A glutamate stood out from one helix of the target, a ferredoxin from Bacteroidota, offering a negative charge amid valines, alanines and cysteine-bearing loops. A 67-residue minibinder was modelled against this surface. All structures and binding effects described here were inferred by computation, and none was observed experimentally.

Target sequence: MAILITDECTNCGACQVECPTTAIYEGGEEWCWADGTRLTGHVKLPDGSVMIAEMPRAPLAPDHFYIVPGKCTECVGFHEEPQCAAVCPVDCCVSDPNYPEAHEELLQKARWLHQSENPFGANAATRKDKTGANTDGCGCGGKPKK

Starting binder sequence: QRLLIQGIRAMVAYLRRSGLYRYHQSHGFRVLNFIRRFKRWMKRNPRASDEDAERAGIRIAMELLNQ

Structure prediction before any mutation:
Amino acid sequence: MAILITDECTNCGACQVECPTTAIYEGGEEWCWADGTRLTGHVKLPDGSVMIAEMPRAPLAPDHFYIVPGKCTECVGFHEEPQCAAVCPVDCCVSDPNYPEAHEELLQKARWLHQSENPFGANAATRKDKTGANTDGCGCGGKPKK
Amino acid sequence: QRLLIQGIRAMVAYLRRSGLYRYHQSHGFRVLNFIRRFKRWMKRNPRASDEDAERAGIRIAMELLNQ
Repeated sequence: MAILITDECTNCGACQVECPTTAIYEGGEEWCWADGTRLTGHVKLPDGSVMIAEMPRAPLAPDHFYIVPGKCTECVGFHEEPQCAAVCPVDCCVSDPNYPEAHEELLQKARWLHQSENPFGANAATRKDKTGANTDGCGCGGKPKK
Repeated sequence: QRLLIQGIRAMVAYLRRSGLYRYHQSHGFRVLNFIRRFKRWMKRNPRASDEDAERAGIRIAMELLNQ
């Protein structure tokens, strides 16, 4: 599921700094699809509409950090668990029940946002072994070795 | 925890001044590493003021960015 920031947010910024997909914005800050993604210029959304990736969009919360659900992969492709929850000093980053997303949906989202065929999503580090072995699926690529 | 939040805020402000706020990860900066170092500093400095926490947050962030 996408991650939601609750009203308990203290506006410290740790989650935004740690987010690998640039899905987290300051309260009142406009957002766009292009920030931290490969999306640029005219992009066709899944609903068939066309948008400009750099177009500023209205903030989703006025006075605390917020997560754009369409940009959040729950860190799939980057880390084993959502890092915003791991670093939040007040634990206000929780699962959003309005955005139930399976692992495969999160992988497809990550590919759409962050790779053409090959910036690095198709390298050995993201082999499909993840679906059959939920442990160590990304252990050989992009991850620090032991 | 008040000092941890102060340290985090100082780190974020430093990243913003340095132009690295959204792109720090290409330099290997991890907030989890910042938090681990800052908590160790807090254990060694139980009487620290808010100003001490601010300075420590900036110092630790600088050290991590320069690795």

That glutamate was target E18. In the starting model it formed a salt bridge with R30, in the loop between the binder's first two helices, and a hydrogen bond with the backbone of binder V31. The binder's first helix ran past target P89, T10, C12 and G13, while its second lay against target A86 and V87. Each design carried a mutation in the binder and was compared with the parent, meaning the best design up to that point.

Predicted binding after I35->S was on par with that of the parent. In the binder's second helix, I35 had rested against target V87, whereas the small, polar serine made no lasting contact. The loss of this hydrophobic contact appeared tolerable here, but the starting design remained the parent.

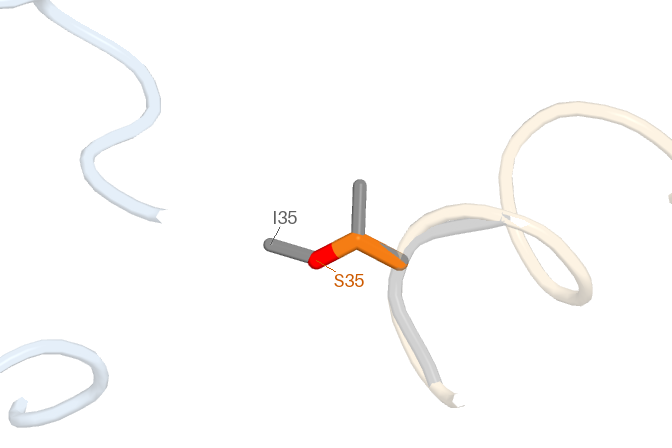
Close-up of I35->S with the old binder laid onto the new pose, the old side chain in gray and the new in orange; target residues, blue in these close-ups, are too distant to be drawn here. Only one of the repeated predictions is pictured each time, with dashes for its possible hydrogen bonds; some don't hold up in repeat predictions, and the text doesn't count them.

V31->T left predicted binding as it was. Early in the second helix, V31 had nestled among target V17, E18 and V87. Threonine, which has nearly the same branched shape, kept the backbone hydrogen bond and the packing with E18 and V87. It lost V17 but added a hydrogen bond to E18, and binder R22 picked up target Q16, T22 and I24. The gains and the loss may have cancelled, and valine stayed.

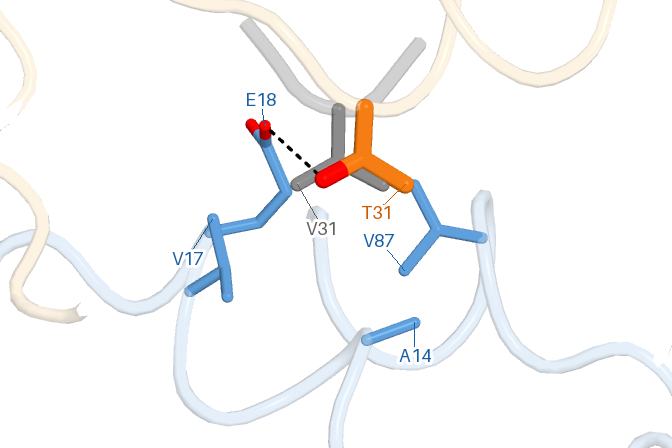
V31->T, with target A14, V17, E18 and V87.

The computed effect of R16->Y on binding was neutral. R16, in the first helix, had formed a salt bridge with target E26, while the uncharged tyrosine only grazed target Q16. The ion pair seemed to contribute little, as is common for charges exposed to water. The mutation was not kept.

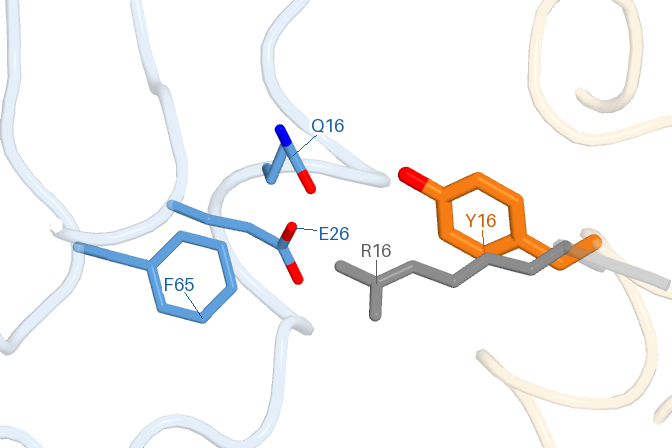
R16->Y, with target Q16, E26 and F65.

The variant V31->N gave a large loss of predicted affinity. The complex could no longer be modelled with confidence, so no new contacts could be read. Asparagine lacks the branch next to the backbone that valine and threonine share, and its polar amide plausibly fitted poorly between target V17 and V87.

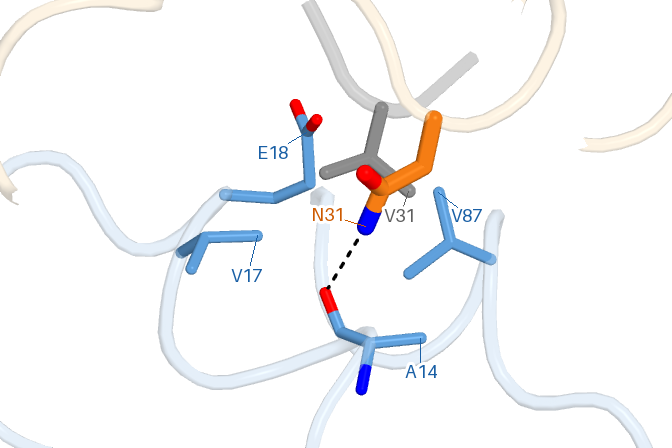
V31->N, with target A14, V17, E18 and V87.

When R30->V was evaluated, it hurt predicted binding. The loop arginine had lain along target E18, paired with its charge and hydrogen-bonded to target Q83. Valine, short and nonpolar, only brushed E18. Unlike the charge at binder position 16, this one appeared to matter, perhaps because it came with close packing and a further polar bond.

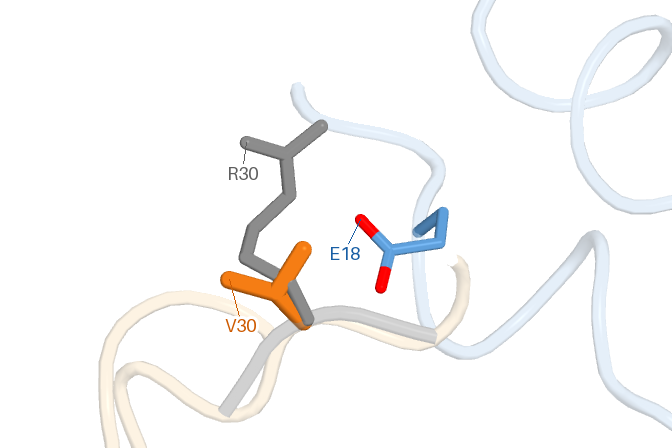
R30->V, with target E18 and the old binder laid onto the new pose.

V31->Q seemed to leave predicted affinity lower. Glutamine kept valine's contacts, reached target A14 and added hydrogen bonds to the A14 backbone and to E18. Binder Y23 also met target E18, C19 and H79. These added contacts did not explain the decline, although enclosing a long, flexible polar side chain may have cost more than its bonds returned.

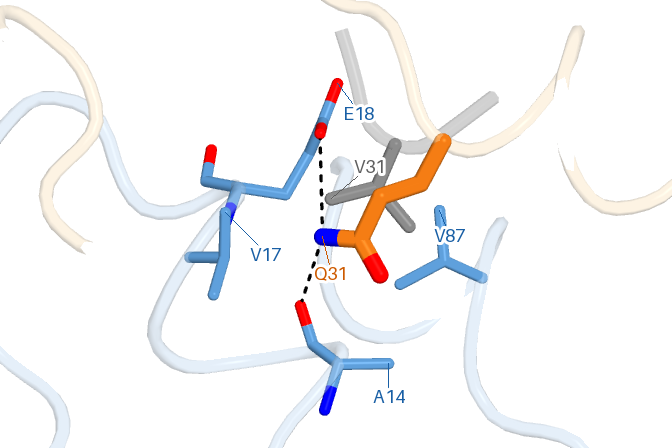
V31->Q, with target A14, V17, E18 and V87.

Predicted binding after I8->W was far worse than that of the parent. From the first helix, I8 had fitted against target C12, A14 and P89. With tryptophan, no reliable arrangement of the complex emerged. The broad, rigid indole was probably too large for a space that suited isoleucine.

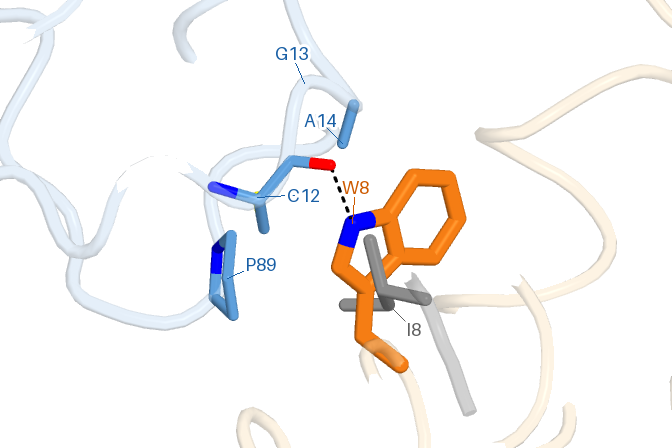
I8->W, with target C12, G13, A14 and P89.

R16->M did little to predicted binding. Methionine gave up the salt bridge to target E26 and found no stable partner in its place. This agreed with the tyrosine result in suggesting that the charge was dispensable. The starting design was still the parent.

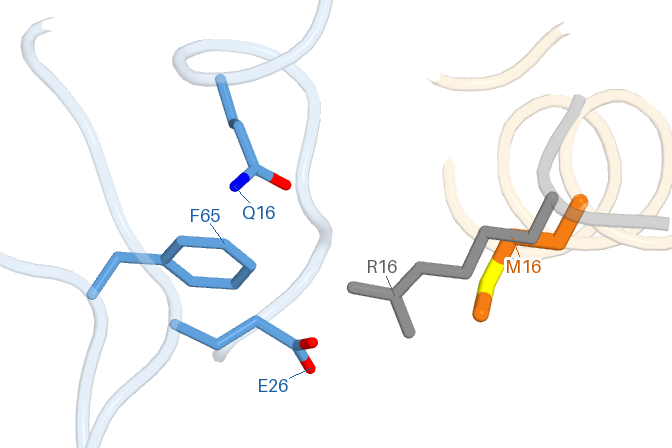
R16->M, with target Q16, E26 and F65.

The computed effect of Y21->R on binding was positive. In the binder's loop, Y21 had packed against and hydrogen-bonded to target Q16. Arginine preserved the hydrogen bond and formed a salt bridge with target E29, so a long cationic side chain appeared well matched to this acidic edge. Elsewhere, binder Q1 bonded to the backbone of target P89 and binder R22 settled against target Q16 and T22, which may also have contributed. This design became the parent.

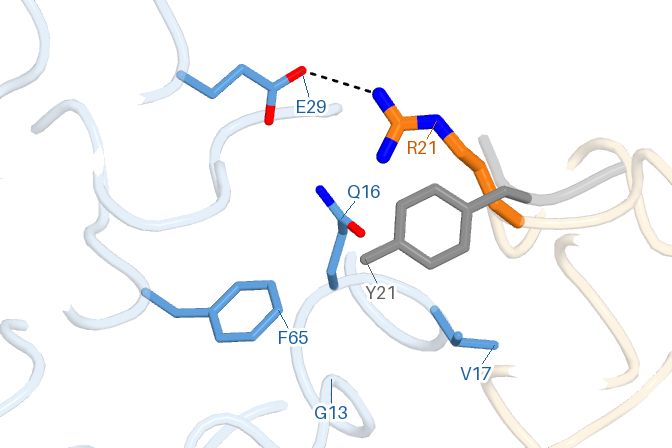
Y21->R, with target G13, Q16, V17, E29 and F65.

The variant Q1->R showed a loss of predicted affinity. At the binder's N-terminus, the glutamine of the new parent had hydrogen-bonded to the backbone of target P89, but arginine made only glancing contact with that residue. Losing the bond was a likely cause, and the added charge found no acidic partner to make up for it.

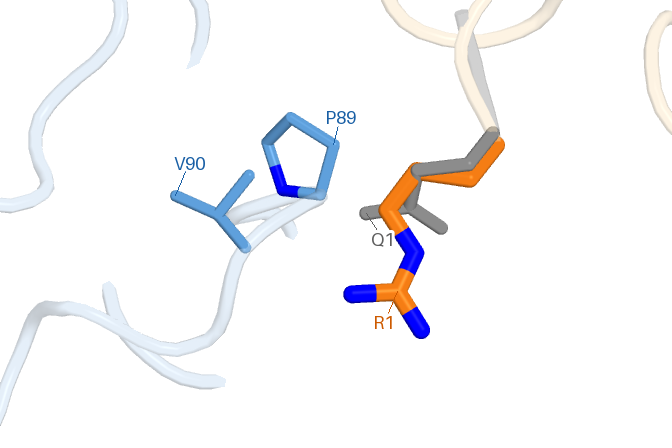
Q1->R, with target P89 and V90.

On evaluation, L4->I neither helped nor hurt predicted binding. L4, near the start of the first helix, had leaned on target P89, and isoleucine did not hold that contact. The bond from binder Q1 to P89 and the packing of binder L32 against target A86 also disappeared. The contacts did not show why these losses were tolerated. Leucine was retained.

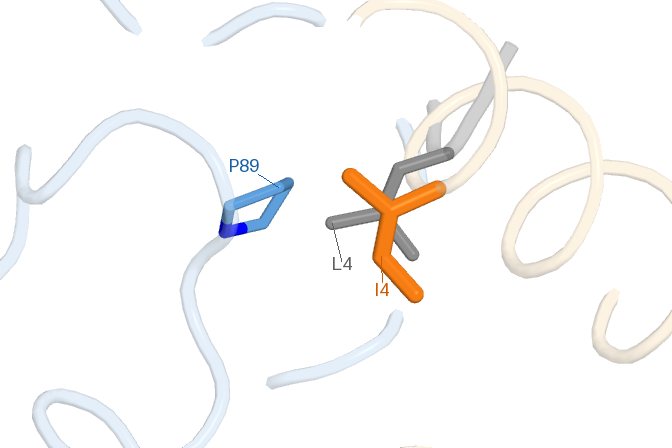
L4->I, with target P89.

L4->F appeared to leave predicted affinity where it was. Phenylalanine lay against target P89 as leucine had. Aromatic rings often pack well on proline, but this one reached no further partner, and position 4 looked like a permissive rim of the interface. The parent did not change.

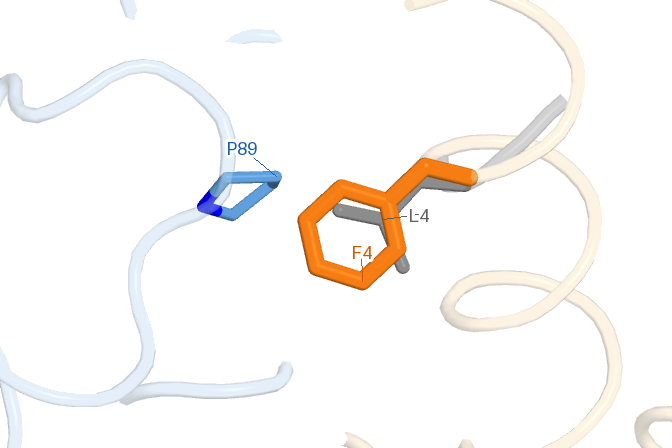
L4->F, with target P89.

Predicted binding after F29->S was worse than that of the parent. In the parent, this loop phenylalanine had only skimmed target E18. Serine hydrogen-bonded to E18, but binder R30 lost its salt bridge to the same residue, and the hydrogen bonds from binder R21 to target Q16 and from binder Q1 to target P89 were lost too. The ring may therefore have served mainly to hold the loop in a useful shape.

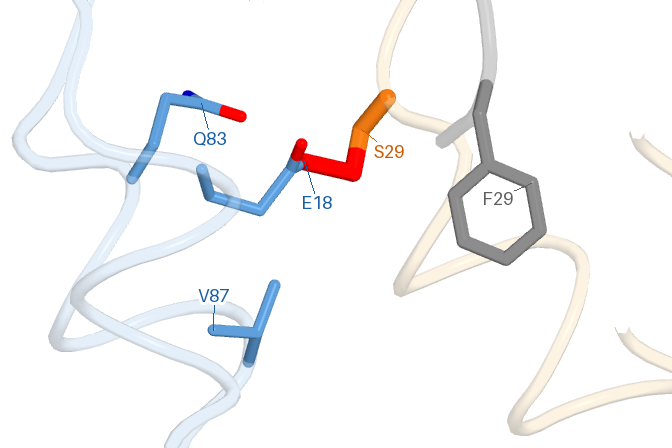
F29->S, with target E18, Q83 and V87 and the old binder laid onto the new pose.

V31->G weakened predicted binding. The backbone hydrogen bond to target E18 survived, but with no side chain the packing against target V17, E18 and V87 vanished. Glycine also tends to loosen a helix. Together with the threonine, asparagine and glutamine designs, this suggested that the position needed a compact, branched side chain.

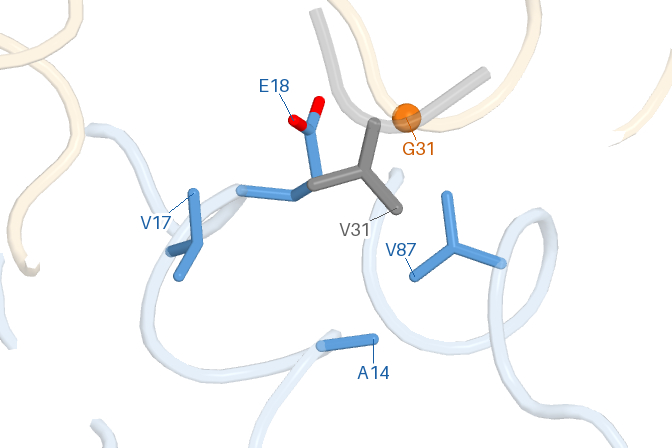
V31->G, with target A14, V17, E18 and V87.

The computed effect of Q1->N on binding was positive. Asparagine made the same kind of hydrogen bond to the backbone of target P89 as glutamine had, so the contacts alone did not account for the gain. Being shorter and less flexible than either glutamine or arginine, it may have formed the bond at a lower entropic cost. The design, now carrying Q1->N/Y21->R, became the parent.

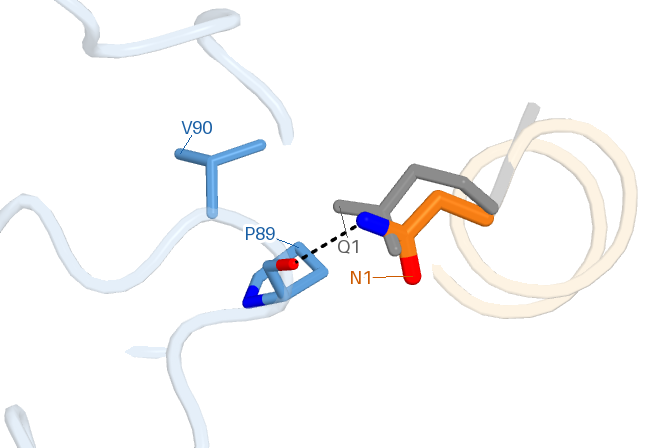
Q1->N, with target P89 and V90.

The variant I35->T brought a loss of predicted affinity. Like serine before it, threonine failed to maintain isoleucine's contact with target V87. Serine had been tolerated, however, so the missing contact could not by itself explain this outcome. The two were tested in different parents, and the reason for the difference remained unclear. Isoleucine stayed.

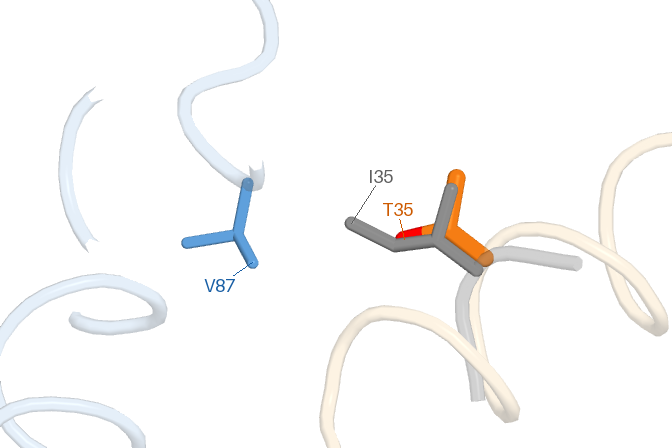
I35->T, with target V87.

Evaluation of I8->M showed that it hurt predicted binding. Methionine still touched target P89 but let go of target C12 and A14. Binder V12 gained contact with A14, while the backbone of binder L32 lost a hydrogen bond to target E18. Since tryptophan had also fared badly, the site seemed to require the shape of isoleucine as well as its hydrophobicity.

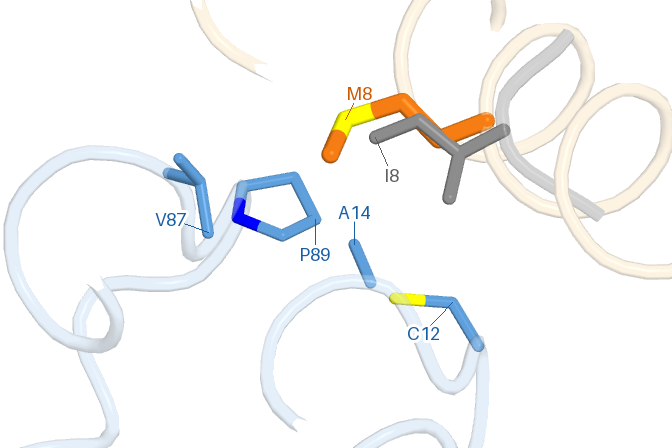
I8->M, with target C12, A14, V87 and P89.

V12->Y seemed to leave predicted affinity higher. Midway along the first helix, valine had touched only target G13. Tyrosine spread across target C12, G13, Q16, V17 and F65 and hydrogen-bonded to target Q16 and E26. The ring apparently covered surface that valine could not reach, with the hydroxyl suited to its polar border. This seemed to outweigh the loss of hydrogen bonds from binder N1, R16 and Y23 to target P89, Q16 and V17, respectively. The design became the parent.

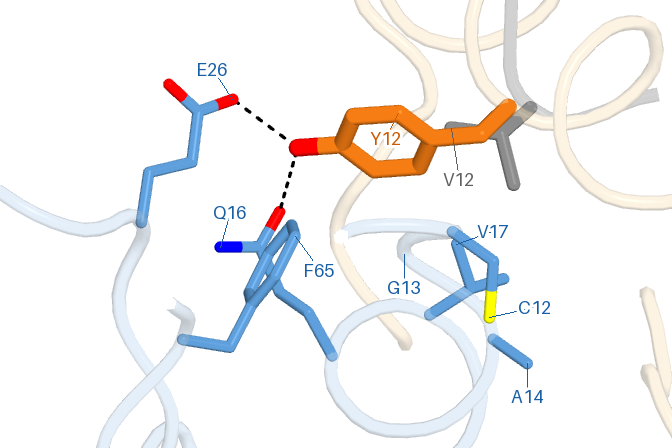
V12->Y, with target C12, G13, A14, Q16, V17, E26 and F65.

Predicted binding after R9->Q was on par with that of the parent. Glutamine reproduced what arginine had done from the first helix, hydrogen-bonding to the backbone of target T10 and packing against target C12. A neutral donor thus appeared sufficient. Contacts of binder L4 with target P89 and of binder Y23 with target H79 dropped out at no evident cost. The mutation was not carried forward.

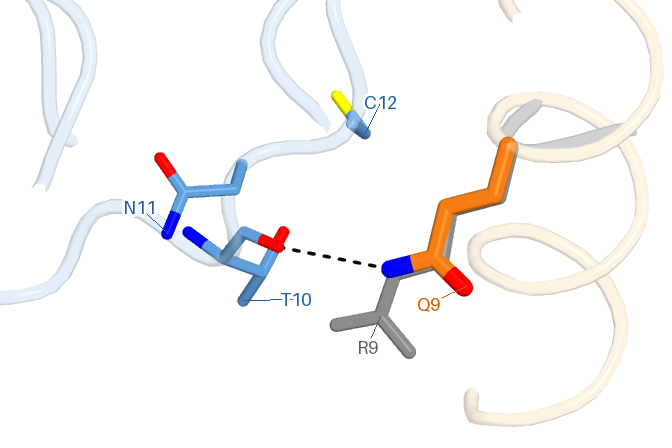
R9->Q, with target T10, N11 and C12.

The best design overall carried Q1->N/V12->Y/Y21->R. Its predicted binding was far better than that of the starting design, and its interface was modelled with confidence. In that model R21 paired with both target E26 and E29, while N1 no longer held a steady contact with the target.

Final binder sequence: NRLLIQGIRAMYAYLRRSGLRRYHQSHGFRVLNFIRRFKRWMKRNPRASDEDAERAGIRIAMELLNQ

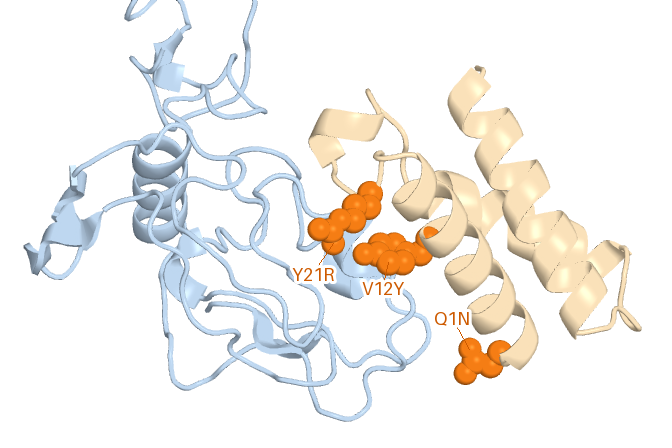
The whole final complex, with the target in pale blue, the binder in pale orange and the side chains that differ from the start as orange spheres.

For this target, the predictions favored closely fitted hydrophobic side chains flanked by positive charges. Binder position 8 did best with isoleucine against target C12, A14 and P89, and position 31 with a small branched residue, valine or threonine, among target V17, E18 and V87. Position 12 had room for a tyrosine that both covered the surface around target G13 and bonded to Q16 and E26. Arginine was favored at position 30, facing target E18 and Q83, and at position 21, facing target E26 and E29. Phenylalanine at 29 and isoleucine at 35 were worth retaining, and a short amide was preferred at position 1. Positions 4, 9 and 16 accepted the substitutions tried. The changes to avoid, by these predictions, were a bulky or flexible replacement at 8, an amide or glycine at 31, loss of the arginine at 30, serine at 29, threonine at 35 and arginine at 1. New hydrogen bonds were no assurance of better predicted binding when they came with a poorer fit or a disturbed loop.